# Fitting a nanobody to a cyanobacterial acyl carrier protein

The site on this acyl carrier protein from Cyanophyceae poses a problem of mixed chemistry. Exposed helical leucines and valines lie close to aspartates and a glutamate, so a binder has to cover a greasy surface without stranding nearby charges away from water. All the complexes described here are models, and their binding outcomes are predictions, not measurements.

Target sequence: MSNQPLTTLEKSTITSEIVSLILANVRDIAEEQDIEISDNLDENTPLFGKHGLFDSLGLVSLVVAVEEAIADKYGVTVSLADEKAMSQKHSPYRNISSLAEYASSLIPTET

Starting nanobody: QVQLVESGGGLVQPGRSLRLSCAASGYTTNPFLMAWYRQAPGKQRELVASILLGGFAEYADSVKGRFTISRDNGKNTVYLQMNSLKPEDTAVYYCNVNLSKYWGQGTQVTVSS

Numbering runs sequentially along each chain, with no antibody scheme applied. In the starting model, the nanobody's Phe32, Leu33, Leu99 and framework Leu47 cover the target helix bearing Leu57 and Val60. CDR2 reaches the target's Phe48, Ser56, Glu83 and Met86. Each round mutates the baseline, meaning the best design so far, and is compared with it.

## Round 1: Phe32 to Glu, Leu33 to Asn

Mutating Phe32 to Glu and Leu33 to Asn in CDR1 is predicted to be severely damaging. In the baseline, Phe32 lies against the target's Leu59, Val60, Ala81, Met86 and Tyr93, while Leu33 covers Leu57 and Val60. The variant has no dependable placement, plausibly because its polar groups would shed water without finding partners on this surface.

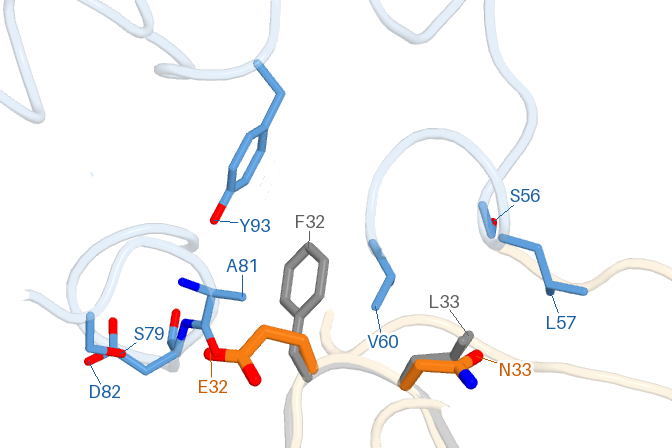
Phe32 to Glu and Leu33 to Asn, laid onto the baseline pose near target Leu57, Val60 and Tyr93, with old side chains gray, new ones orange and target residues blue. Dashes in these pictures mark polar contacts in a single prediction; a bond that most other predictions lack is treated as absent in the text.

## Round 2: Asn30 to Ser, Leu52 to Asp, Gly54 to Ser

Asn30 to Ser in CDR1, with Leu52 to Asp and Gly54 to Ser in CDR2, gives a far poorer predicted binder. Asn30 normally hydrogen-bonds to the target's Glu83, Leu52 rests on Phe48 and Ser56, and Gly54 grazes Met86. No convincing complex emerges. A carboxylate facing an aromatic ring is my first suspect, though all three mutations could contribute.

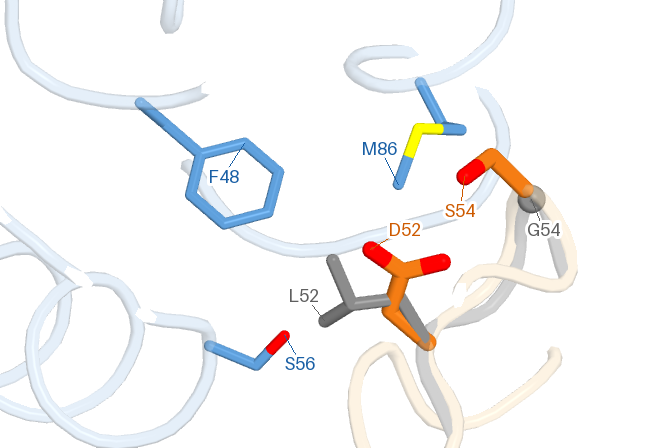
Leu52 to Asp and Gly54 to Ser, superimposed on the baseline pose beside target Phe48, Ser56 and Met86.

## Round 3: Leu52 to Phe, Leu53 to Ile, Phe56 to Met

Three CDR2 mutations, Leu52 to Phe, Leu53 to Ile and Phe56 to Met, are together predicted to be very damaging. The original residues at 52 and 56 share the target's Phe48, and Leu53 leans on Glu83 and Met86. Every replacement is hydrophobic, yet the binding mode becomes uncertain, suggesting that shape matters too.

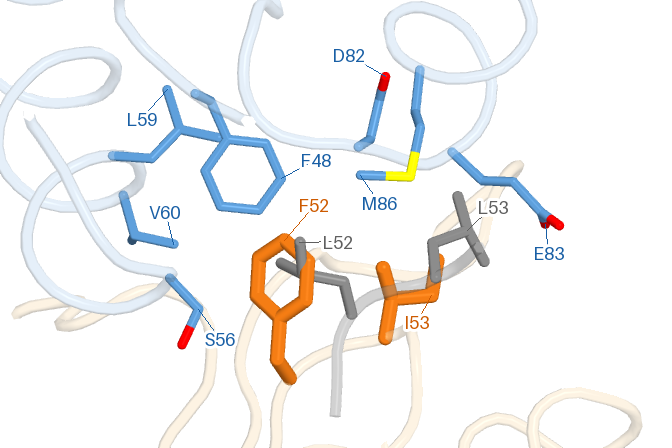
Leu52 to Phe and Leu53 to Ile, with target Phe48, Ser56, Glu83 and Met86.

## Round 4: Phe32 to Tyr, Gly54 to Asn

With Phe32 to Tyr in CDR1 and Gly54 to Asn in CDR2, the nanobody is a much poorer predicted binder. The model cannot place it reliably. Tyrosine would push a hydroxyl into the largely nonpolar niche that Phe32 occupies, while asparagine might crowd the target's Met86 or strain a turn that suits glycine.

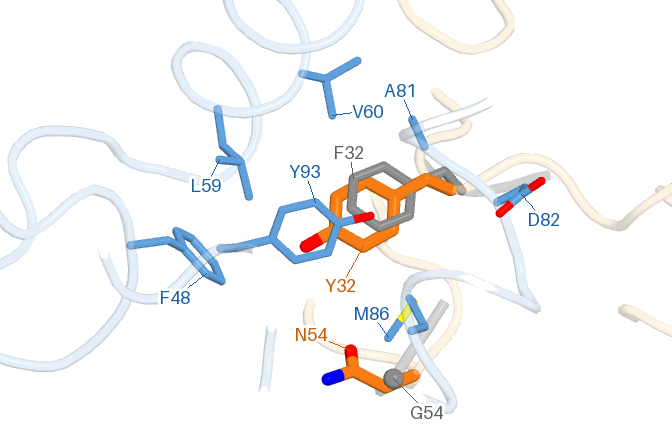
Phe32 to Tyr and Gly54 to Asn, near target Val60, Met86 and Tyr93.

## Round 5: Phe32 to Ile, Leu33 to Val, Leu99 to Glu

The prediction is again heavily damaging for Phe32 to Ile and Leu33 to Val in CDR1, combined with Leu99 to Glu in CDR3. All three original side chains meet the target's Val60, and the variant finds no credible pose. Smaller, beta-branched residues may cover the helix poorly, and Glu99 would bring charge against Leu57 and Val60. The starting design is still the baseline.

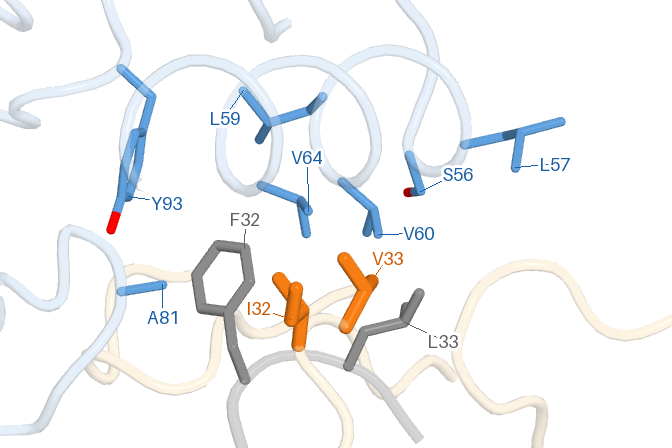
Phe32 to Ile and Leu33 to Val, with target Leu57, Leu59, Val60 and Tyr93.

## Round 6: Leu33 to Phe, Leu99 to Val

Leu33 to Phe in CDR1 and Leu99 to Val in CDR3 produce a better predicted binder. Phe33 keeps the contacts with the target's Leu57 and Val60 and extends to Ser56. The shorter Val99 only brushes Leu57, Val60 and Ser61. The ring's broader coverage is a plausible explanation, but valine may help by making room. Both mutations enter the baseline.

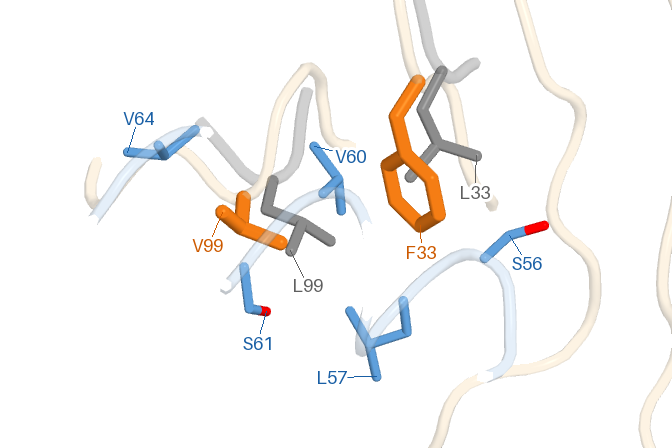
Leu33 to Phe and Leu99 to Val, against target Ser56, Leu57, Val60 and Ser61.

## Round 7: Leu52 to His, Glu58 to Arg

In CDR2, Leu52 to His with Glu58 to Arg is predicted to be strongly damaging. Glu58 sits near the like charge of the target's Asp55, so arginine looks attractive on paper. But Glu58 also hydrogen-bonds to the backbone and side chain of Ser56, whereas Arg58 makes no lasting contact. His52 merely skims Phe48, Ser56 and Met86, and the nanobody's Phe56 loses its hold on Phe48. Weakened packing and lost hydrogen bonds probably both count.

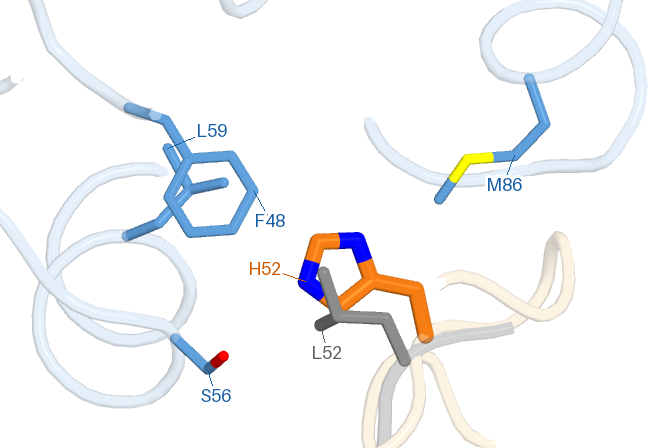
Leu52 to His, beside target Phe48, Ser56 and Met86.

## Round 8: Phe32 to Trp, Leu53 to Ile

Changing Phe32 to Trp in CDR1 and Leu53 to Ile in CDR2 makes a poorer predicted binder. Trp32 retains the phenylalanine's partners and adds the target's Asp82. Ile53 gives up leucine's contact with Asp82 but keeps Glu83 and Met86, and the nanobody's Asn98 gains a hydrogen bond to the Ala81 backbone. These contacts do not readily explain the decline, and the baseline stands.

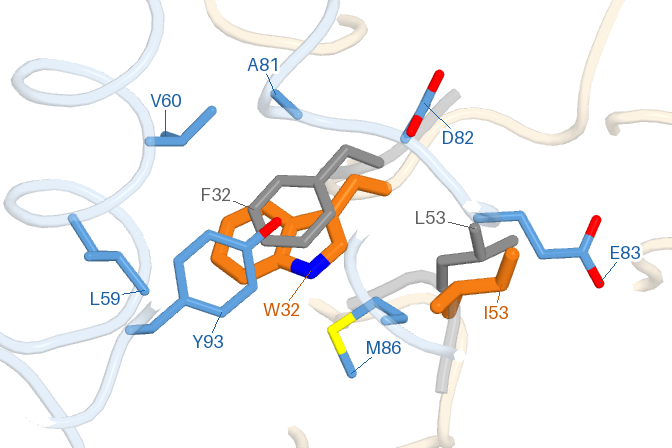
Phe32 to Trp and Leu53 to Ile, among target Val60, Asp82, Glu83, Met86 and Tyr93.

## Round 9: Phe33 to Leu, Asn98 to Arg

Reverting Phe33 to Leu in CDR1 while mutating Asn98 to Arg in CDR3 yields a far poorer predicted binder. Asn98 only lightly touches the target's Val60 and Val64, and the variant has no well-defined pose. Since the starting design accommodates Leu33, suspicion falls more on a long, charged arginine beside those valines.

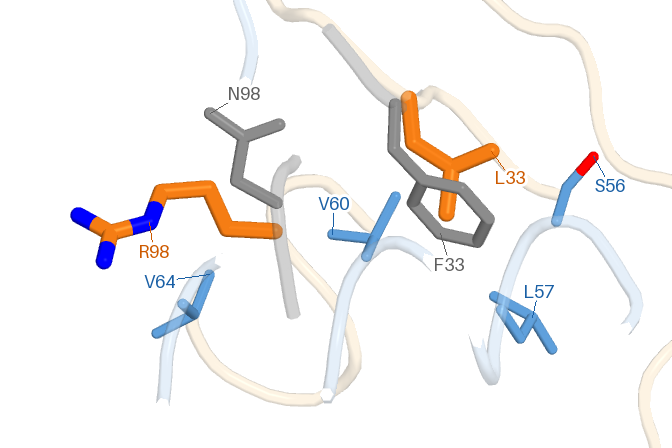
Phe33 to Leu and Asn98 to Arg, near target Leu57, Val60 and Val64.

## Round 10: Phe32 to Trp, Phe33 to Ser, Leu53 to Ile

Phe32 to Trp and Phe33 to Ser in CDR1, plus Leu53 to Ile in CDR2, are predicted to be severely damaging. This is the round 8 variant with only Ser33 added, and now no reliable complex forms. That comparison singles out position 33, where serine presumably leaves the target's Leu57 and Val60 poorly covered.

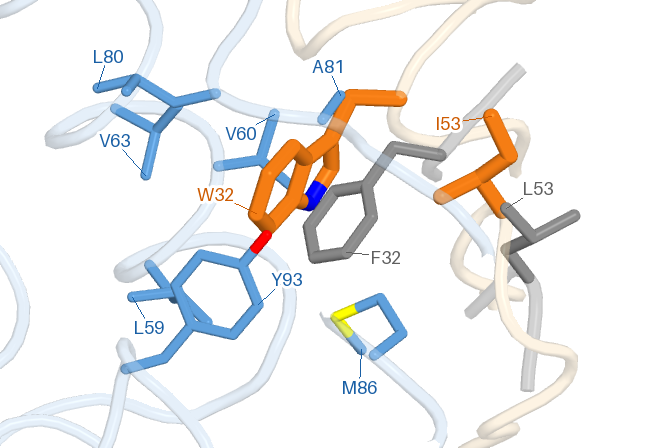
Phe32 to Trp and Leu53 to Ile, with target Val60, Ala81, Met86 and Tyr93.

## Round 11: Phe32 to Leu, Phe56 to Ile

Phe32 to Leu in CDR1 and Phe56 to Ile in CDR2 are jointly predicted to be advantageous. Leu32 holds the target's Val60, Ala81 and Tyr93, trading Leu59 and Met86 for Val63, while Ile56 keeps the contact with Phe48. Elsewhere, the nanobody's Glu58 now packs against the target's Ser56, and Asn98 against Val60. The smaller side chains may let the surfaces settle closer, though neither can be credited alone. Both are carried forward.

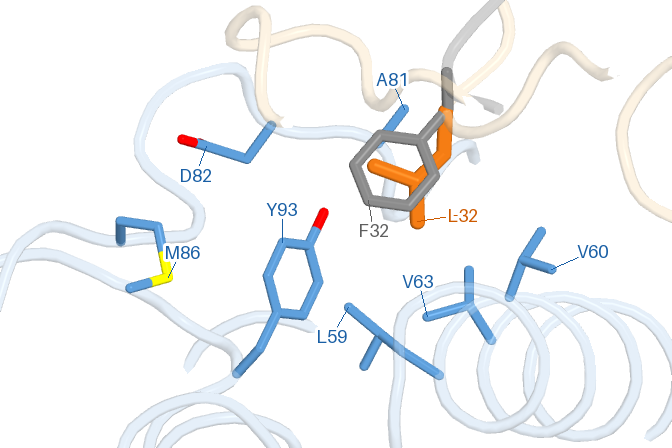
Phe32 to Leu, surrounded by target Val60, Val63, Ala81 and Tyr93.

## Round 12: Pro31 to Gly, Phe33 to Leu

The CDR1 pair Pro31 to Gly and Phe33 to Leu gives a poorer predicted binder. Little changes at the interface: Leu33 meets the target's Ser56, Leu57 and Val60 just as the ring does, and Gly31 grazes Asp82 as well as proline's neighbor Ala81. The cost may lie in a floppier loop or less buried surface, but the contacts cannot tell us.

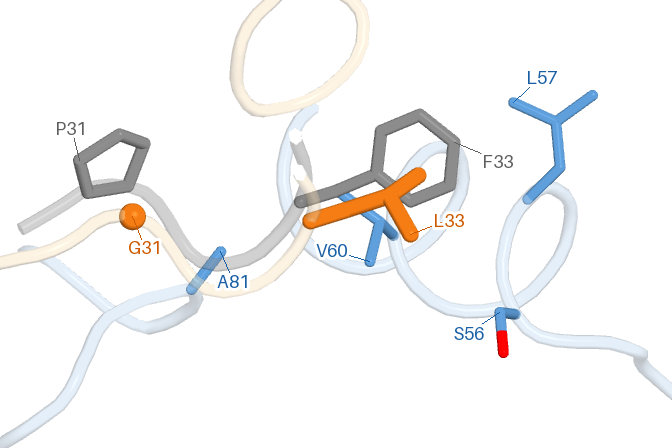
Pro31 to Gly and Phe33 to Leu, near target Ser56, Leu57, Val60 and Ala81.

## Round 13: Thr29 to Arg, Asn30 to Leu, Lys101 to Asn

A better predicted binder results from Thr29 to Arg and Asn30 to Leu in CDR1, with Lys101 to Asn in CDR3. In the baseline, Thr29 and Asn30 scarcely reach the target's Ser79 and Ala81, respectively. Arg29 now forms a salt bridge with Asp82 and lies against it and Lys84, despite the lysine's like charge. Leu30 packs against Glu83, and its backbone hydrogen-bonds to that residue's backbone and side chain. Position 101 has no stable contact before or after, so the gain probably comes from CDR1 engaging this acidic edge. All three join the baseline.

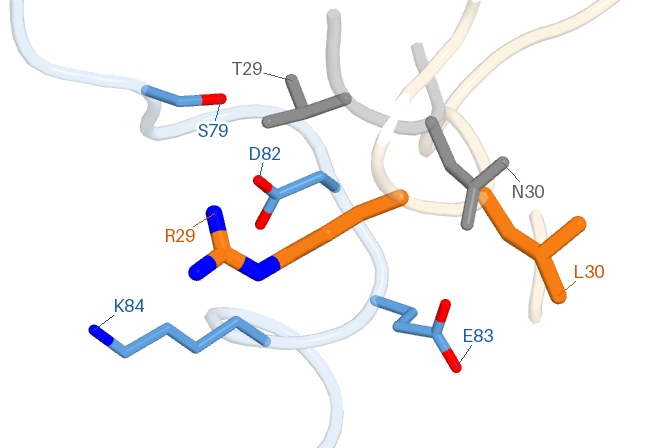
Thr29 to Arg and Asn30 to Leu, alongside target Ser79, Asp82, Glu83 and Lys84.

## Round 14: Phe33 to His, Asn98 to Val

Phe33 to His in CDR1 with Asn98 to Val in CDR3 is predicted to be highly damaging. The model no longer settles on a pose. Histidine keeps a ring but presents polar nitrogens to the target's Leu57 and Val60. Asn98 by now both rests on Val60 and hydrogen-bonds to the Ala81 backbone, a bond that valine's side chain cannot make.

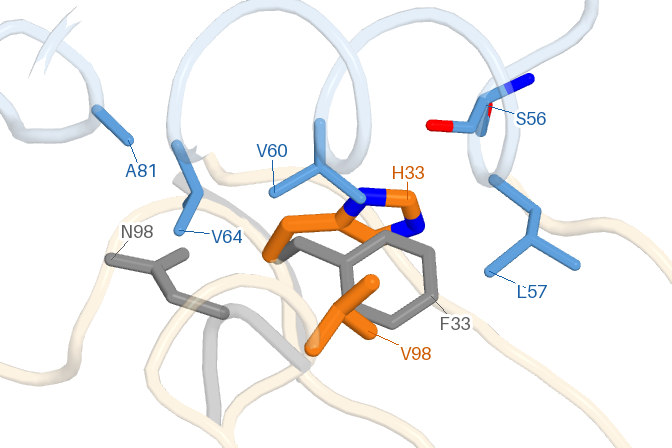
Phe33 to His and Asn98 to Val, overlaid on the baseline pose near target Leu57, Val60 and Ala81.

## Round 15: Ile56 to Phe, Glu58 to Asn

Returning Ile56 to Phe and mutating Glu58 to Asn, both in CDR2, makes a much poorer predicted binder. The pose shifts, and the restored phenylalanine loses touch with the target's Phe48. Asn58 still hydrogen-bonds to the target's Ser56 but lacks glutamate's backbone bond and packing there. Because Phe56 reaches Phe48 in earlier designs, the shortened residue 58 is the likelier cause, even though it relieves the repulsion from Asp55.

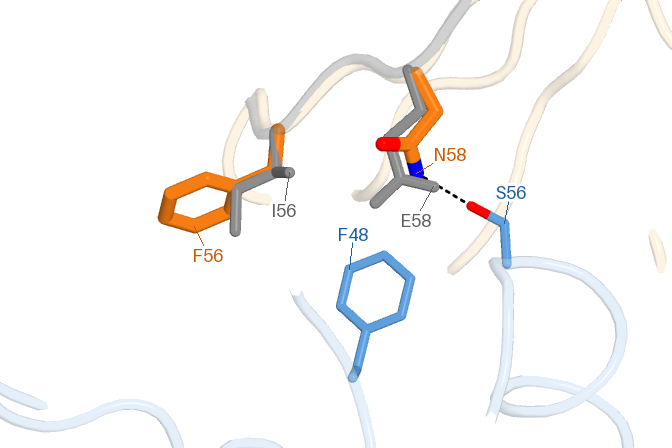
Ile56 to Phe and Glu58 to Asn by target Phe48 and Ser56, with the old binder laid onto the new pose.

## Round 16: Leu30 to His, Asn98 to Ser

Leu30 to His in CDR1 and Asn98 to Ser in CDR3 together leave a far poorer predicted binder. His30 still leans on the target's Glu83, but the backbone hydrogen bonds disappear. Ser98 hardly reaches Val60 and loses the bond to Ala81. Giving up polar anchors in both loops is a reasonable explanation.

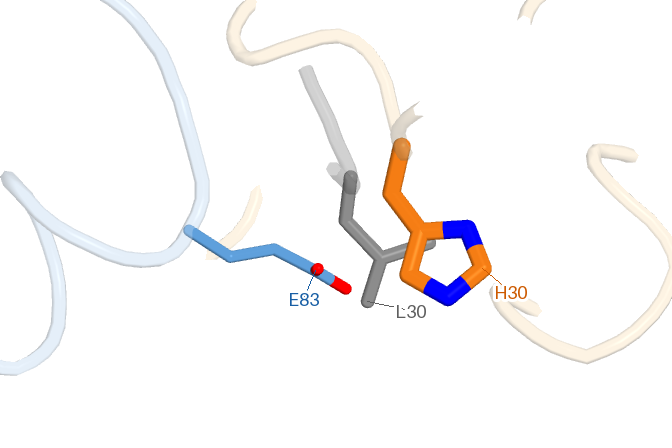
Leu30 to His, next to target Glu83.

## The resulting design

The best design is the round 13 variant, a far better predicted binder than the start, with a confidently modeled interface. It carries Arg29, Leu30, Leu32, Phe33, Ile56, Val99 and Asn101. In its model, Leu32 rests on the target's Ala81, Met86 and Tyr93 and forms a backbone-to-backbone hydrogen bond with Ala81, while Val99 packs against Val60 and Val64.

Final nanobody: QVQLVESGGGLVQPGRSLRLSCAASGYTRLPLFMAWYRQAPGKQRELVASILLGGIAEYADSVKGRFTISRDNGKNTVYLQMNSLKPEDTAVYYCNVNVSNYWGQGTQVTVSS

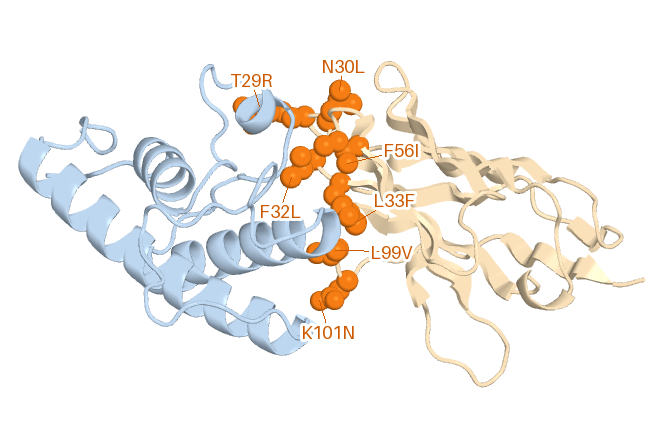
The whole final complex, with the target pale blue, the binder pale orange and side chains that differ from the start as orange spheres.

## What this target wants

The predictions favor a well-fitted hydrophobic center. On the nanobody, that means phenylalanine at 33 over the target's Leu57 and Val60, supported by Leu47 and Val99, and leucine at 32 beside Ala81 and Tyr93. In CDR2, Leu52 and Ile56 cover the target's Phe48, while Leu53 meets Glu83 and Met86.

Around that center, the models favor specific polar anchors from the binder: Arg29 to the target's Asp82, the Leu30 backbone to Glu83, Asn98 to the Ala81 backbone, and Glu58 to Ser56.

They argue against polar or charged side chains at binder positions 32, 33, 52 and 99, extra bulk at 32, and replacing Asn98 or Glu58, even when a nearby like charge invites it. Because the mutations come in groups, most of these preferences are inferences. The best supported is the need for a substantial nonpolar side chain at position 33.